Review of a minibinder design against a bacterial NifU-like protein

The target is a bacterial NifU-like protein, or possibly one domain of it: MSDAADLYQELILQHSRTPRHFGPLPQATHTAAGDNPLCGDRYQIRVQVDENGIIRDGAFEGVGCAISKASGSLLLDAVIGHSRDEFERLFQDFHAVVRGDEQSPAAIARLGKLAAFAGIWKYPARVKCAILCWHALRGALAGEHSATTE

The starting design is a minibinder of 88 residues: MTLEEKIEKLAEKLAKEFLDDDNEDIEDALFDIAAVIYAYKNGFSSAIEAFKVNPGYLESLKKALKSDKLSEEIRDLIEEIIEEVENQ

Co-folded model of the target and the binder:
């Protein structure tokens, strides 16, 4: 097993089975739901944002496919401890890569663990799965109560 | 073994022994090693270039060394990779 794509597939499946940050967040200051009508994924995203705009904690819960659940797990892993501006920049970079608009090795390497999704553009229906929790977090930070991948 | 061969062997061993394990530090190391492999197979000339772009890849390996679950063989391999990267 030396193919990076095979390793990523197995790691995504592991994160879908035992996602990090899955569950409630009683101290949440911002929350929103995300819904992907094409595949039926539904998640609630909750974050605690401090007075300086830093995401101090986050959790998500819901139902969905392996890609959406793994993406939500890795998203929260990446943004806890960071500002909402840092999240927005990361989302722009991630979105460009998963759409196939950005394919440079340096851009993919900057994503760290999120590079696991770099091949998703080959499966256009799965792009919405990969970004669902990201749209929900953006919505939560903007004070919205729901977001969609539409 | 070249650095790239050591990295691919580490990924194989970690995936075989730890993929379903709940150790977050070992899982993070496996993710990051997979990212390094992807990088040099898809545009970088070497694994060193990937480690330079994202210093977190090396930090994940160092965190994994703190685990008491690693075999001596895996531990030695990680230490060799870290040493080789830091000597560049």
């Amino acid at each position: 097993m030396s193919d990076a794509a095979d390793l990523y597939q197995e790691l995504i499946l592991q994160h879908s089975r035992t996602p990090r940050h899955f569950g409630p967040l009683p101290q949440a200051t911002h929350t929103a739901a995300g819904d992907n009508p094409l595949c039926g994924d539904r998640y609630q995203i909750r974050v605690q944002v401090d007075e300086n705009g830093i995401i101090r904690d986050g959790a998500f819960e819901g139902v969905g496919c392996a890609i959406s659940k793994a993406s939500g797990s890795l998203l929260l892993d990446a943004v806890i401890g960071h500002s909402r501006d840092e999240f927005e920049r990361l989302f722009q970079d991630f979105h460009a890569v998963v759409r196939g608009d950005e394919q440079s090795p340096a851009a993919i390497a900057r994503l760290g663990k999120l590079a696991a999704f770099a091949g998703i553009w080959k499966y256009p229906a799965r792009v919405k799965c990969a970004i669902l929790c990201w749209h929900a977090l953006r919505g939560a930070l903007a004070g919205e109560h729901s977001a969609t991948t539409e | 073994m070249t650095l790239e061969e050591k990295i691919e062997k580490l990924a194989e061993k970690l995936a075989k022994e730890f993929l379903d394990d709940d150790n977050e530090d070992i899982e993070d190391a496996l993710f990051d090693i997979a990212a390094v492999i992807y990088a040099y197979k898809n545009g970088f000339s070497s694994a060193i270039e990937a480690f330079k772009v994202n210093p977190g890849y090396l930090e994940s390996l160092k965190k994994a060394l703190k685990s008491d679950k690693l075999s001596e063989e895996i531990r030695d391999l990680i230490e060799e990779i870290i040493e080789e990267v830091e000597n560049q």

The site draws on two main stretches of the target. One, near the N-terminus, presents L7, Y8 and L11, along with the polar E10, Q14, R17 and R20. The other runs from P105 to A116, with small residues such as A106, A109 and G112 beside the basic R110 and K113. Target L74 and D77 also border the site. All structures and binding outcomes described here come from a model that predicts structure, and none has been measured.

Each variant mutates the binder and is compared with the best design so far. The first is E27T + Y38Q, both in binder helix 2. The starting design has no reliable placement on the target, so the old residues have no contacts to describe. The result is a predicted gain, and both mutations are kept. Binder T27 hydrogen bonds to target R20, while Q38 lies against target Y8 and hydrogen bonds to it. Glutamine may fit beside that ring more easily than a second tyrosine, but the credit belongs to the pair.

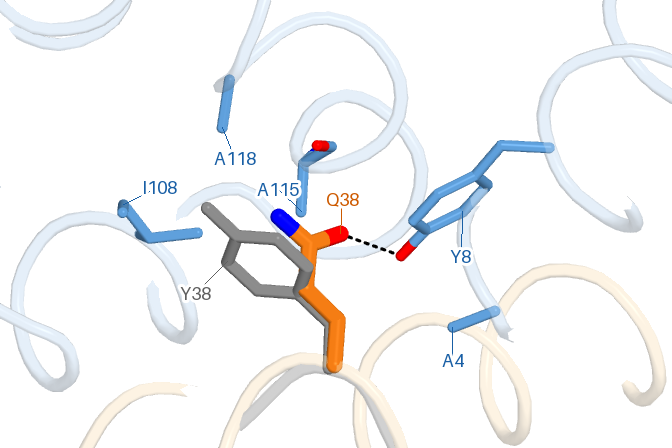
Y38Q near target A4, Y8, I108, A115 and A118, with the old side chain in gray, the new one in orange and target residues in blue. In every panel, a dashed line is a polar contact in that particular model; the discussion ignores those that don't recur across predictions.

V53I enlarges a helix 3 valine that rests against target A106, A109 and R110. The prediction is essentially unchanged, and valine stays. Isoleucine touches the same residues, which suggests that there is room for an extra methyl group but little for it to do.

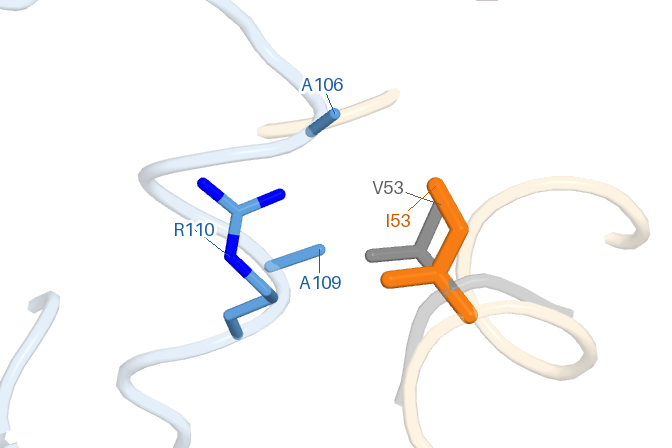
V53I beside target A106, A109 and R110.

N54M replaces a loop asparagine that hydrogen bonds to the backbone of target A109. The predicted loss is large, and the mutation is dropped. The binder can no longer be placed with confidence. Methionine lacks the amide that makes this bond, and the loop may depend on such a polar anchor.

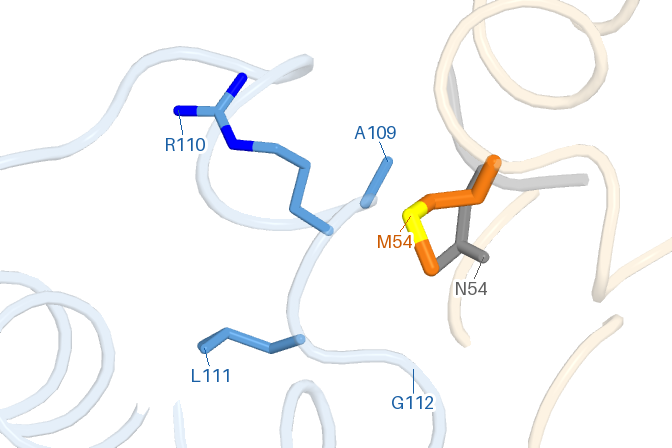
N54M with target A109, R110, L111 and G112.

A35E changes a helix 2 alanine whose backbone hydrogen bonds to target Y8. It is expected to hurt badly, so alanine remains. No dependable binding arrangement emerges. A backbone contact implies a close approach, which probably leaves little room for a longer side chain or for the water its charge needs.

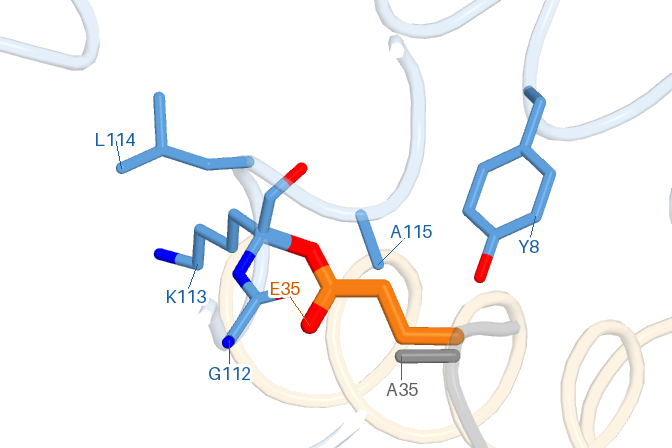
A35E among target Y8, G112, K113, L114 and A115.

D32Y, also in helix 2, replaces an aspartate that forms a salt bridge with target K113. The modelled interface improves, and Y32 is carried forward. The ring lies against target G112 and K113, while binder D28 takes up a salt bridge to that lysine. Glycine leaves the backbone exposed and lysine has a long hydrocarbon stem, so together they plausibly make a good seat for a flat ring. The gain comes even though binder L19 loses contact with target L11, and binder A35 and Q38 lose their hydrogen bonds to target Y8.

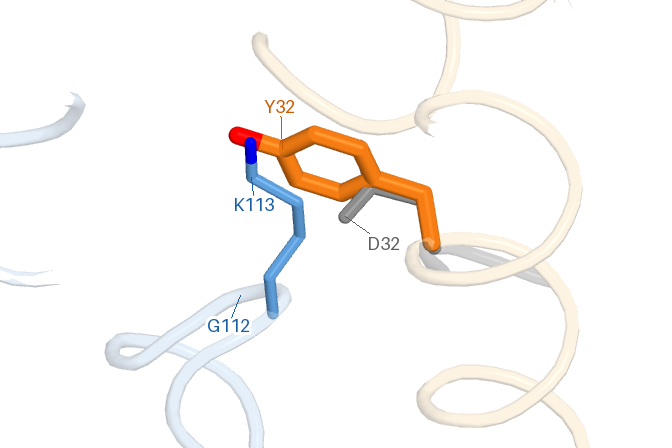
D32Y next to target G112 and K113.

L30Y puts an aromatic ring where a helix 2 leucine meets target L7. The modelled interface deteriorates sharply, and leucine is retained. The variant has no trustworthy position on the target. A likely explanation is that the rigid, polar-tipped tyrosine cannot fit a snug contact between aliphatic side chains.

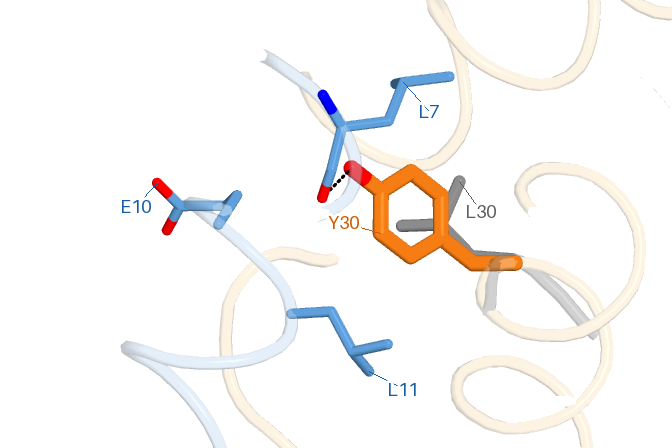
L30Y near target L7, E10 and L11.

F44Y adds a hydroxyl to a loop phenylalanine that covers target P105, A106 and A109. This is a predicted loss and is not kept. Tyrosine holds on to P105 alone. These small nonpolar side chains offer a hydroxyl no partner, which may push the ring away from the alanines.

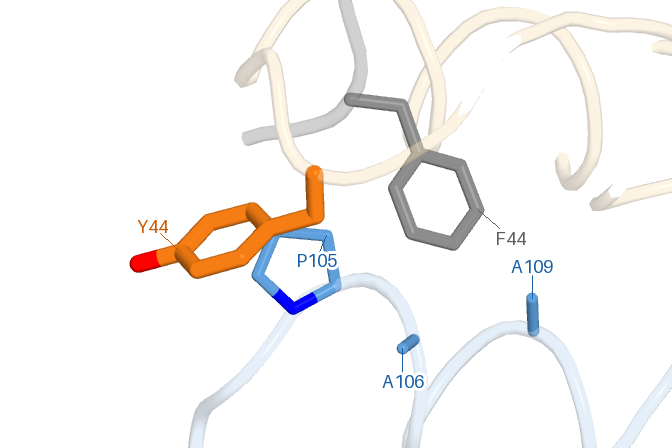
F44Y beside target P105, A106 and A109.

A39L + Y57L alters helices 2 and 4. Binder A39 only grazes target A109, whereas Y57 hydrogen bonds to the A109 backbone and rests on target A109 and G112. The pair is expected to hurt, and neither mutation is adopted. L39 reaches target I108, L57 makes no consistent contact, and the binder shifts. Binder L19, F31 and A35 gain packing against target Q14, L74 and A115 respectively, but binder E24 loses its packing and salt bridge with target R20, and F44 leaves target P105. Either the missing tyrosine or the added bulk at 39 could drive the shift.

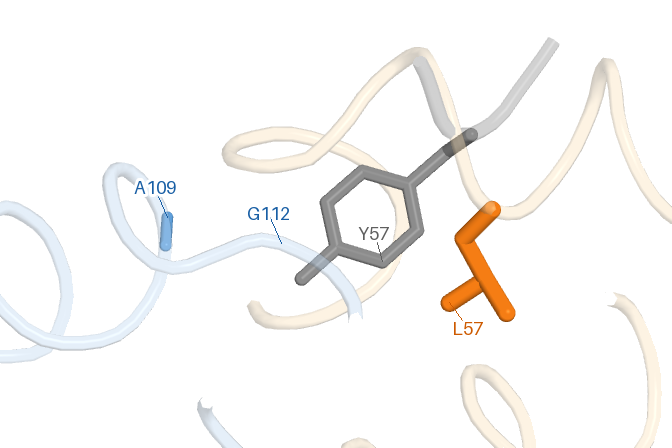
Y57L with target A109 and G112.

F31I + Q38Y changes a phenylalanine that touches target L11 and K113, and restores tyrosine in place of the glutamine against target Y8. A large predicted loss follows, and both mutations are discarded. The binder's placement becomes uncertain. Isoleucine branches close to the backbone and may fit poorly at 31, while Y38 is shared with the equally unplaced starting design. This variant cannot separate the two effects.

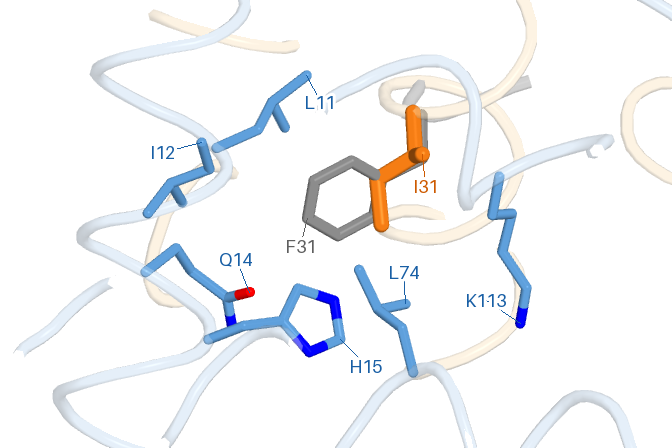
F31I among target L11, I12, Q14, H15, L74 and K113.

F31M changes that same helix 2 phenylalanine, against target L11 and K113, on its own. It is expected to help and joins the best design so far. Methionine keeps both contacts and also reaches target L74. Binder L19 returns to target L11, and the A35 backbone regains its hydrogen bond to target Y8. A flexible, unbranched chain probably threads between these residues more easily than a ring, letting its neighbours settle.

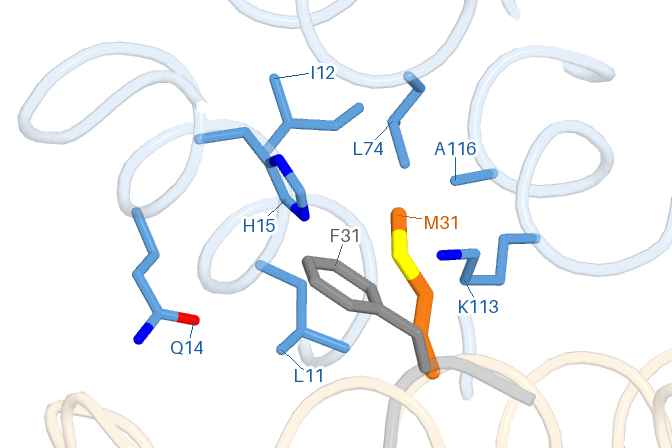
F31M with target L11, I12, Q14, H15, L74, K113 and A116.

F44M replaces the loop phenylalanine lying on target P105, A106 and A109. The outcome is a predicted gain, so M44 is kept. Methionine touches P105 and A106 but not A109, and the contacts alone do not explain the improvement. It may adapt better to the patch while remaining nonpolar.

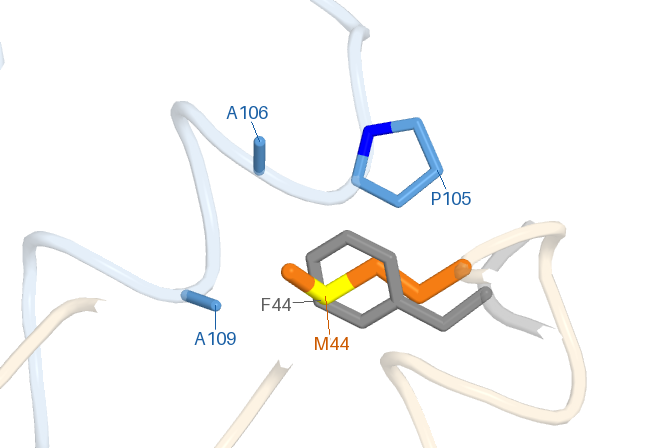
F44M near target P105, A106 and A109.

A35M lengthens the alanine whose backbone again bonds to target Y8. The modelled interface deteriorates greatly, and A35 stays. Methionine contacts target A115 in place of that bond, and binder Q38 picks up target A4. Since glutamate and methionine both fare badly here, size is a likelier problem than charge alone. New contacts evidently need not mean a better fit.

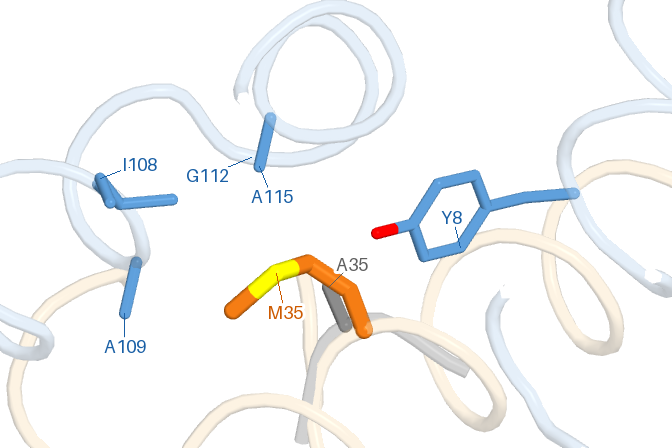
A35M among target Y8, I108, A109, G112 and A115.

D28E extends a helix 2 aspartate that forms salt bridges with target R20 and K113, leans on K113 and sits near the negative charge of target D77. The predicted loss is large, and aspartate is retained. Glutamate has all the same contacts, so they offer no explanation. Perhaps the extra methylene makes the charge harder to position between attractive and repulsive neighbours.

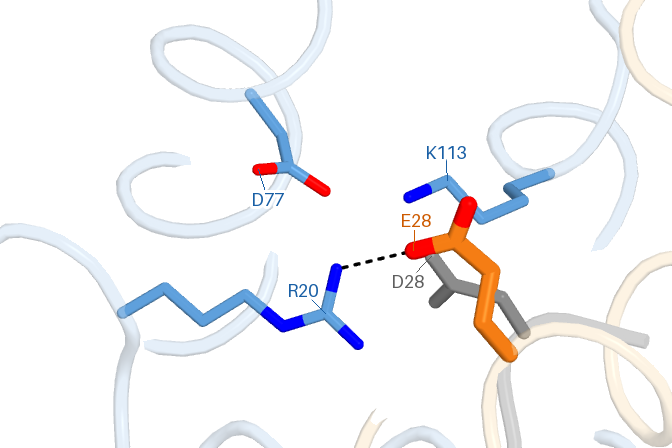
D28E with target R20, D77 and K113.

Y32D returns the tyrosine on target G112 and K113 to the original aspartate. The reversal is expected to hurt, and Y32 remains. D32 touches K113 and forms a salt bridge with it, and binder N54 gains a hydrogen bond to the target A109 backbone, but binder D28 loses its bridge to K113. This mirrors D32Y and suggests that the two aspartates compete for the lysine, whereas tyrosine adds packing and leaves the charge to D28.

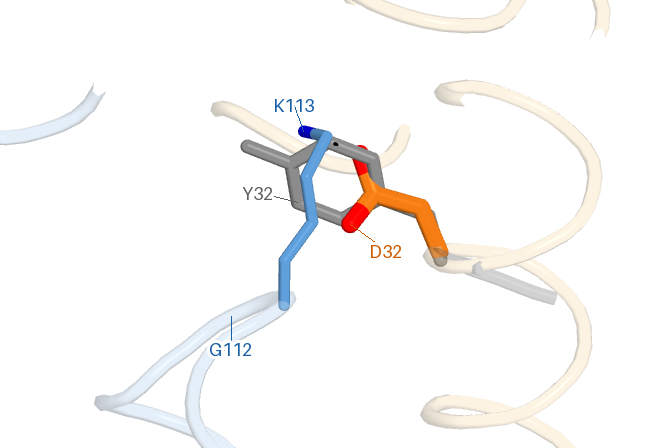
Y32D beside target G112 and K113.

M44R puts a charge where methionine meets target P105 and A106. The modelled interface deteriorates severely, so methionine stays. Arginine makes only glancing contact with P105. As with tyrosine at this position, a polar end seems poorly matched to a nonpolar patch.

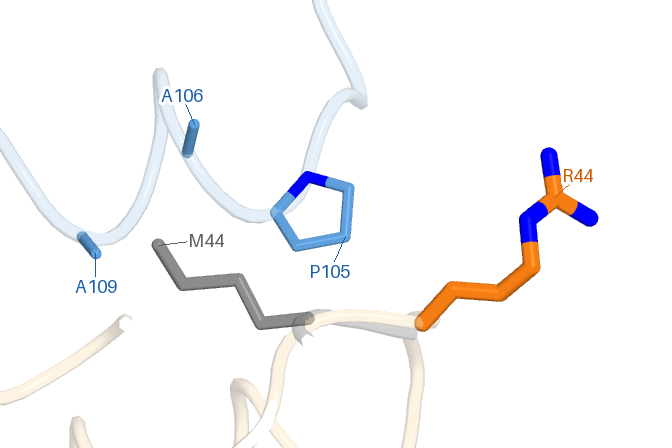
M44R near target P105, A106 and A109.

E24T + N54R changes a helix 2 glutamate that lies against target R20 in a salt bridge, and the loop asparagine, which by now hydrogen bonds to the backbone of target R110. Together they give a predicted loss and are set aside. T24 still touches R20 but cannot pair with its charge. R54 keeps the backbone bond and adds packing against R110. Elsewhere, binder M31 gains contact with target H15, and the binder D21 backbone loses its hydrogen bond to target Q14. The missing salt bridge is a plausible cause, though an arginine beside the basic R110 could also contribute.

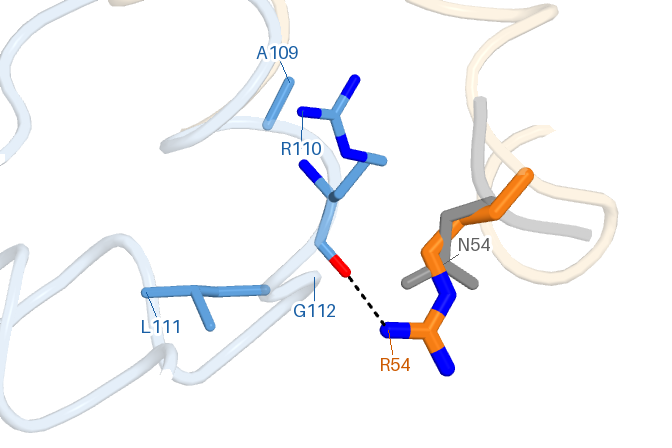
N54R with target A109, R110, L111 and G112.

In L19Y + Q38D, the old loop leucine touches target E10 and L11 and bonds through its backbone to target Q14, while the glutamine rests on target Y8 and hydrogen bonds to it. The prediction stays about level, and the best design so far is unchanged. Y19 only brushes E10. D38 keeps both interactions with Y8 and adds target A4, although the binder A35 backbone loses its bond to Y8. The mutations may each be neutral, or their effects may cancel.

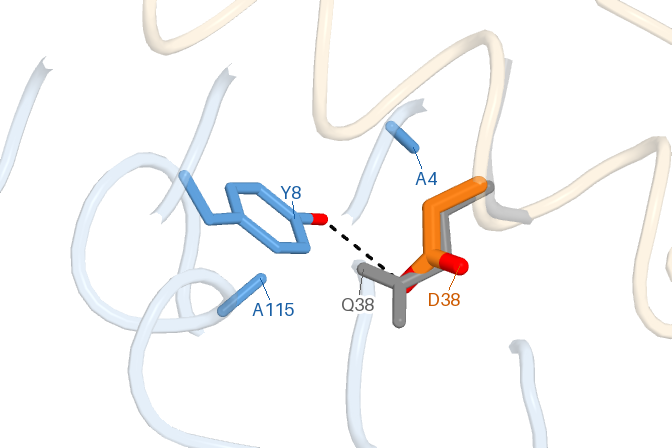
Q38D beside target A4, Y8 and A115.

Y57R replaces the helix 4 tyrosine that covers target A109 and G112 and hydrogen bonds to the A109 backbone. It is expected to hurt greatly and is not carried forward. No convincing bound position remains. Arginine can donate hydrogen bonds too, so the tyrosine's value probably lies in a rigid ring that both covers this flat surface and holds its hydroxyl in place.

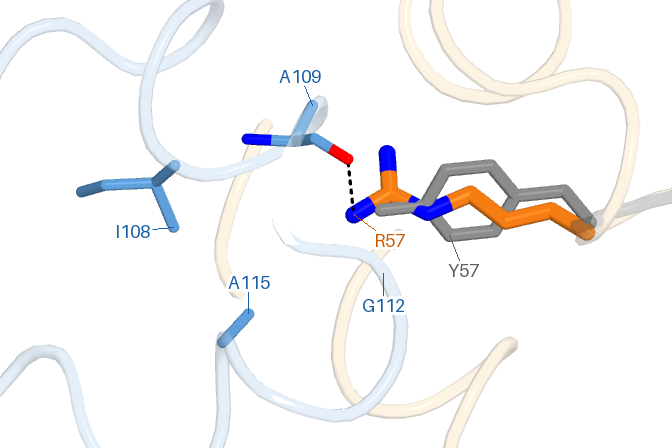
Y57R among target I108, A109, G112 and A115.

Q38N shortens the glutamine that touches and hydrogen bonds to target Y8. There is no appreciable predicted change, and glutamine stays. Asparagine keeps the packing without the hydrogen bond, suggesting that this particular bond contributes little.

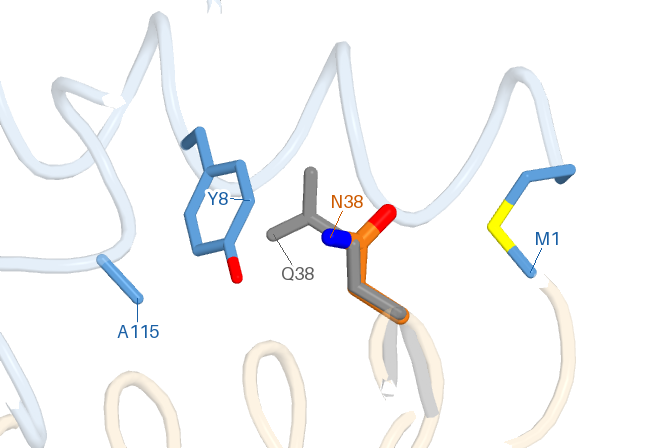
Q38N near target M1, Y8 and A115.

The best design overall carries E27T + F31M + D32Y + Y38Q + F44M: MTLEEKIEKLAEKLAKEFLDDDNEDITDALMYIAAVIQAYKNGMSSAIEAFKVNPGYLESLKKALKSDKLSEEIRDLIEEIIEEVENQ

It shows a large predicted gain over the start, and its interface is modelled with confidence.

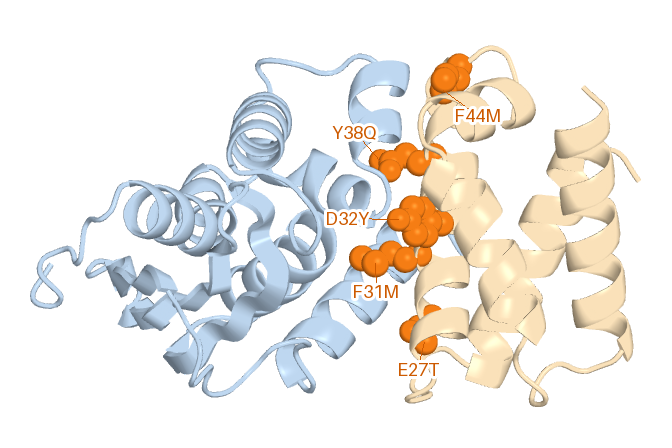
The whole final complex, with the target in pale blue, the binder in pale orange and side chains that differ from the start as orange spheres.

For this target, the predictions favor a binder helix with a closely fitted nonpolar face. Binder L30 meets target L7 and L11, a flexible M31 reaches target L11, L74 and K113, and an aromatic Y32 covers target G112 and K113. Binder A34 and A35 sit close to target Y8, and position 35 does best kept small. Position 38 accepts glutamine or asparagine, and aspartate in the one pairing tried. Binder E24 pairs with target R20, and D28 with both R20 and K113, where the shorter acid is strongly preferred. T27 is retained, but it has no contact in the final interface and is never tested alone.

Around that helix, the predictions favor a nonpolar, flexible residue at binder 44 against target P105 and A106, valine or isoleucine at 53, and N54 and Y57 to hydrogen bond to the target backbone at R110 and A109. The binder loop from L19 to D21 adds contacts with target E10, L11, Q14 and R17, though their worth is not isolated. The changes predicted to be worth avoiding are tyrosine at 30, long side chains at 35, glutamate at 28, a competing aspartate at 32, polar or charged ends at 44, methionine at 54 and loss of the tyrosine at 57.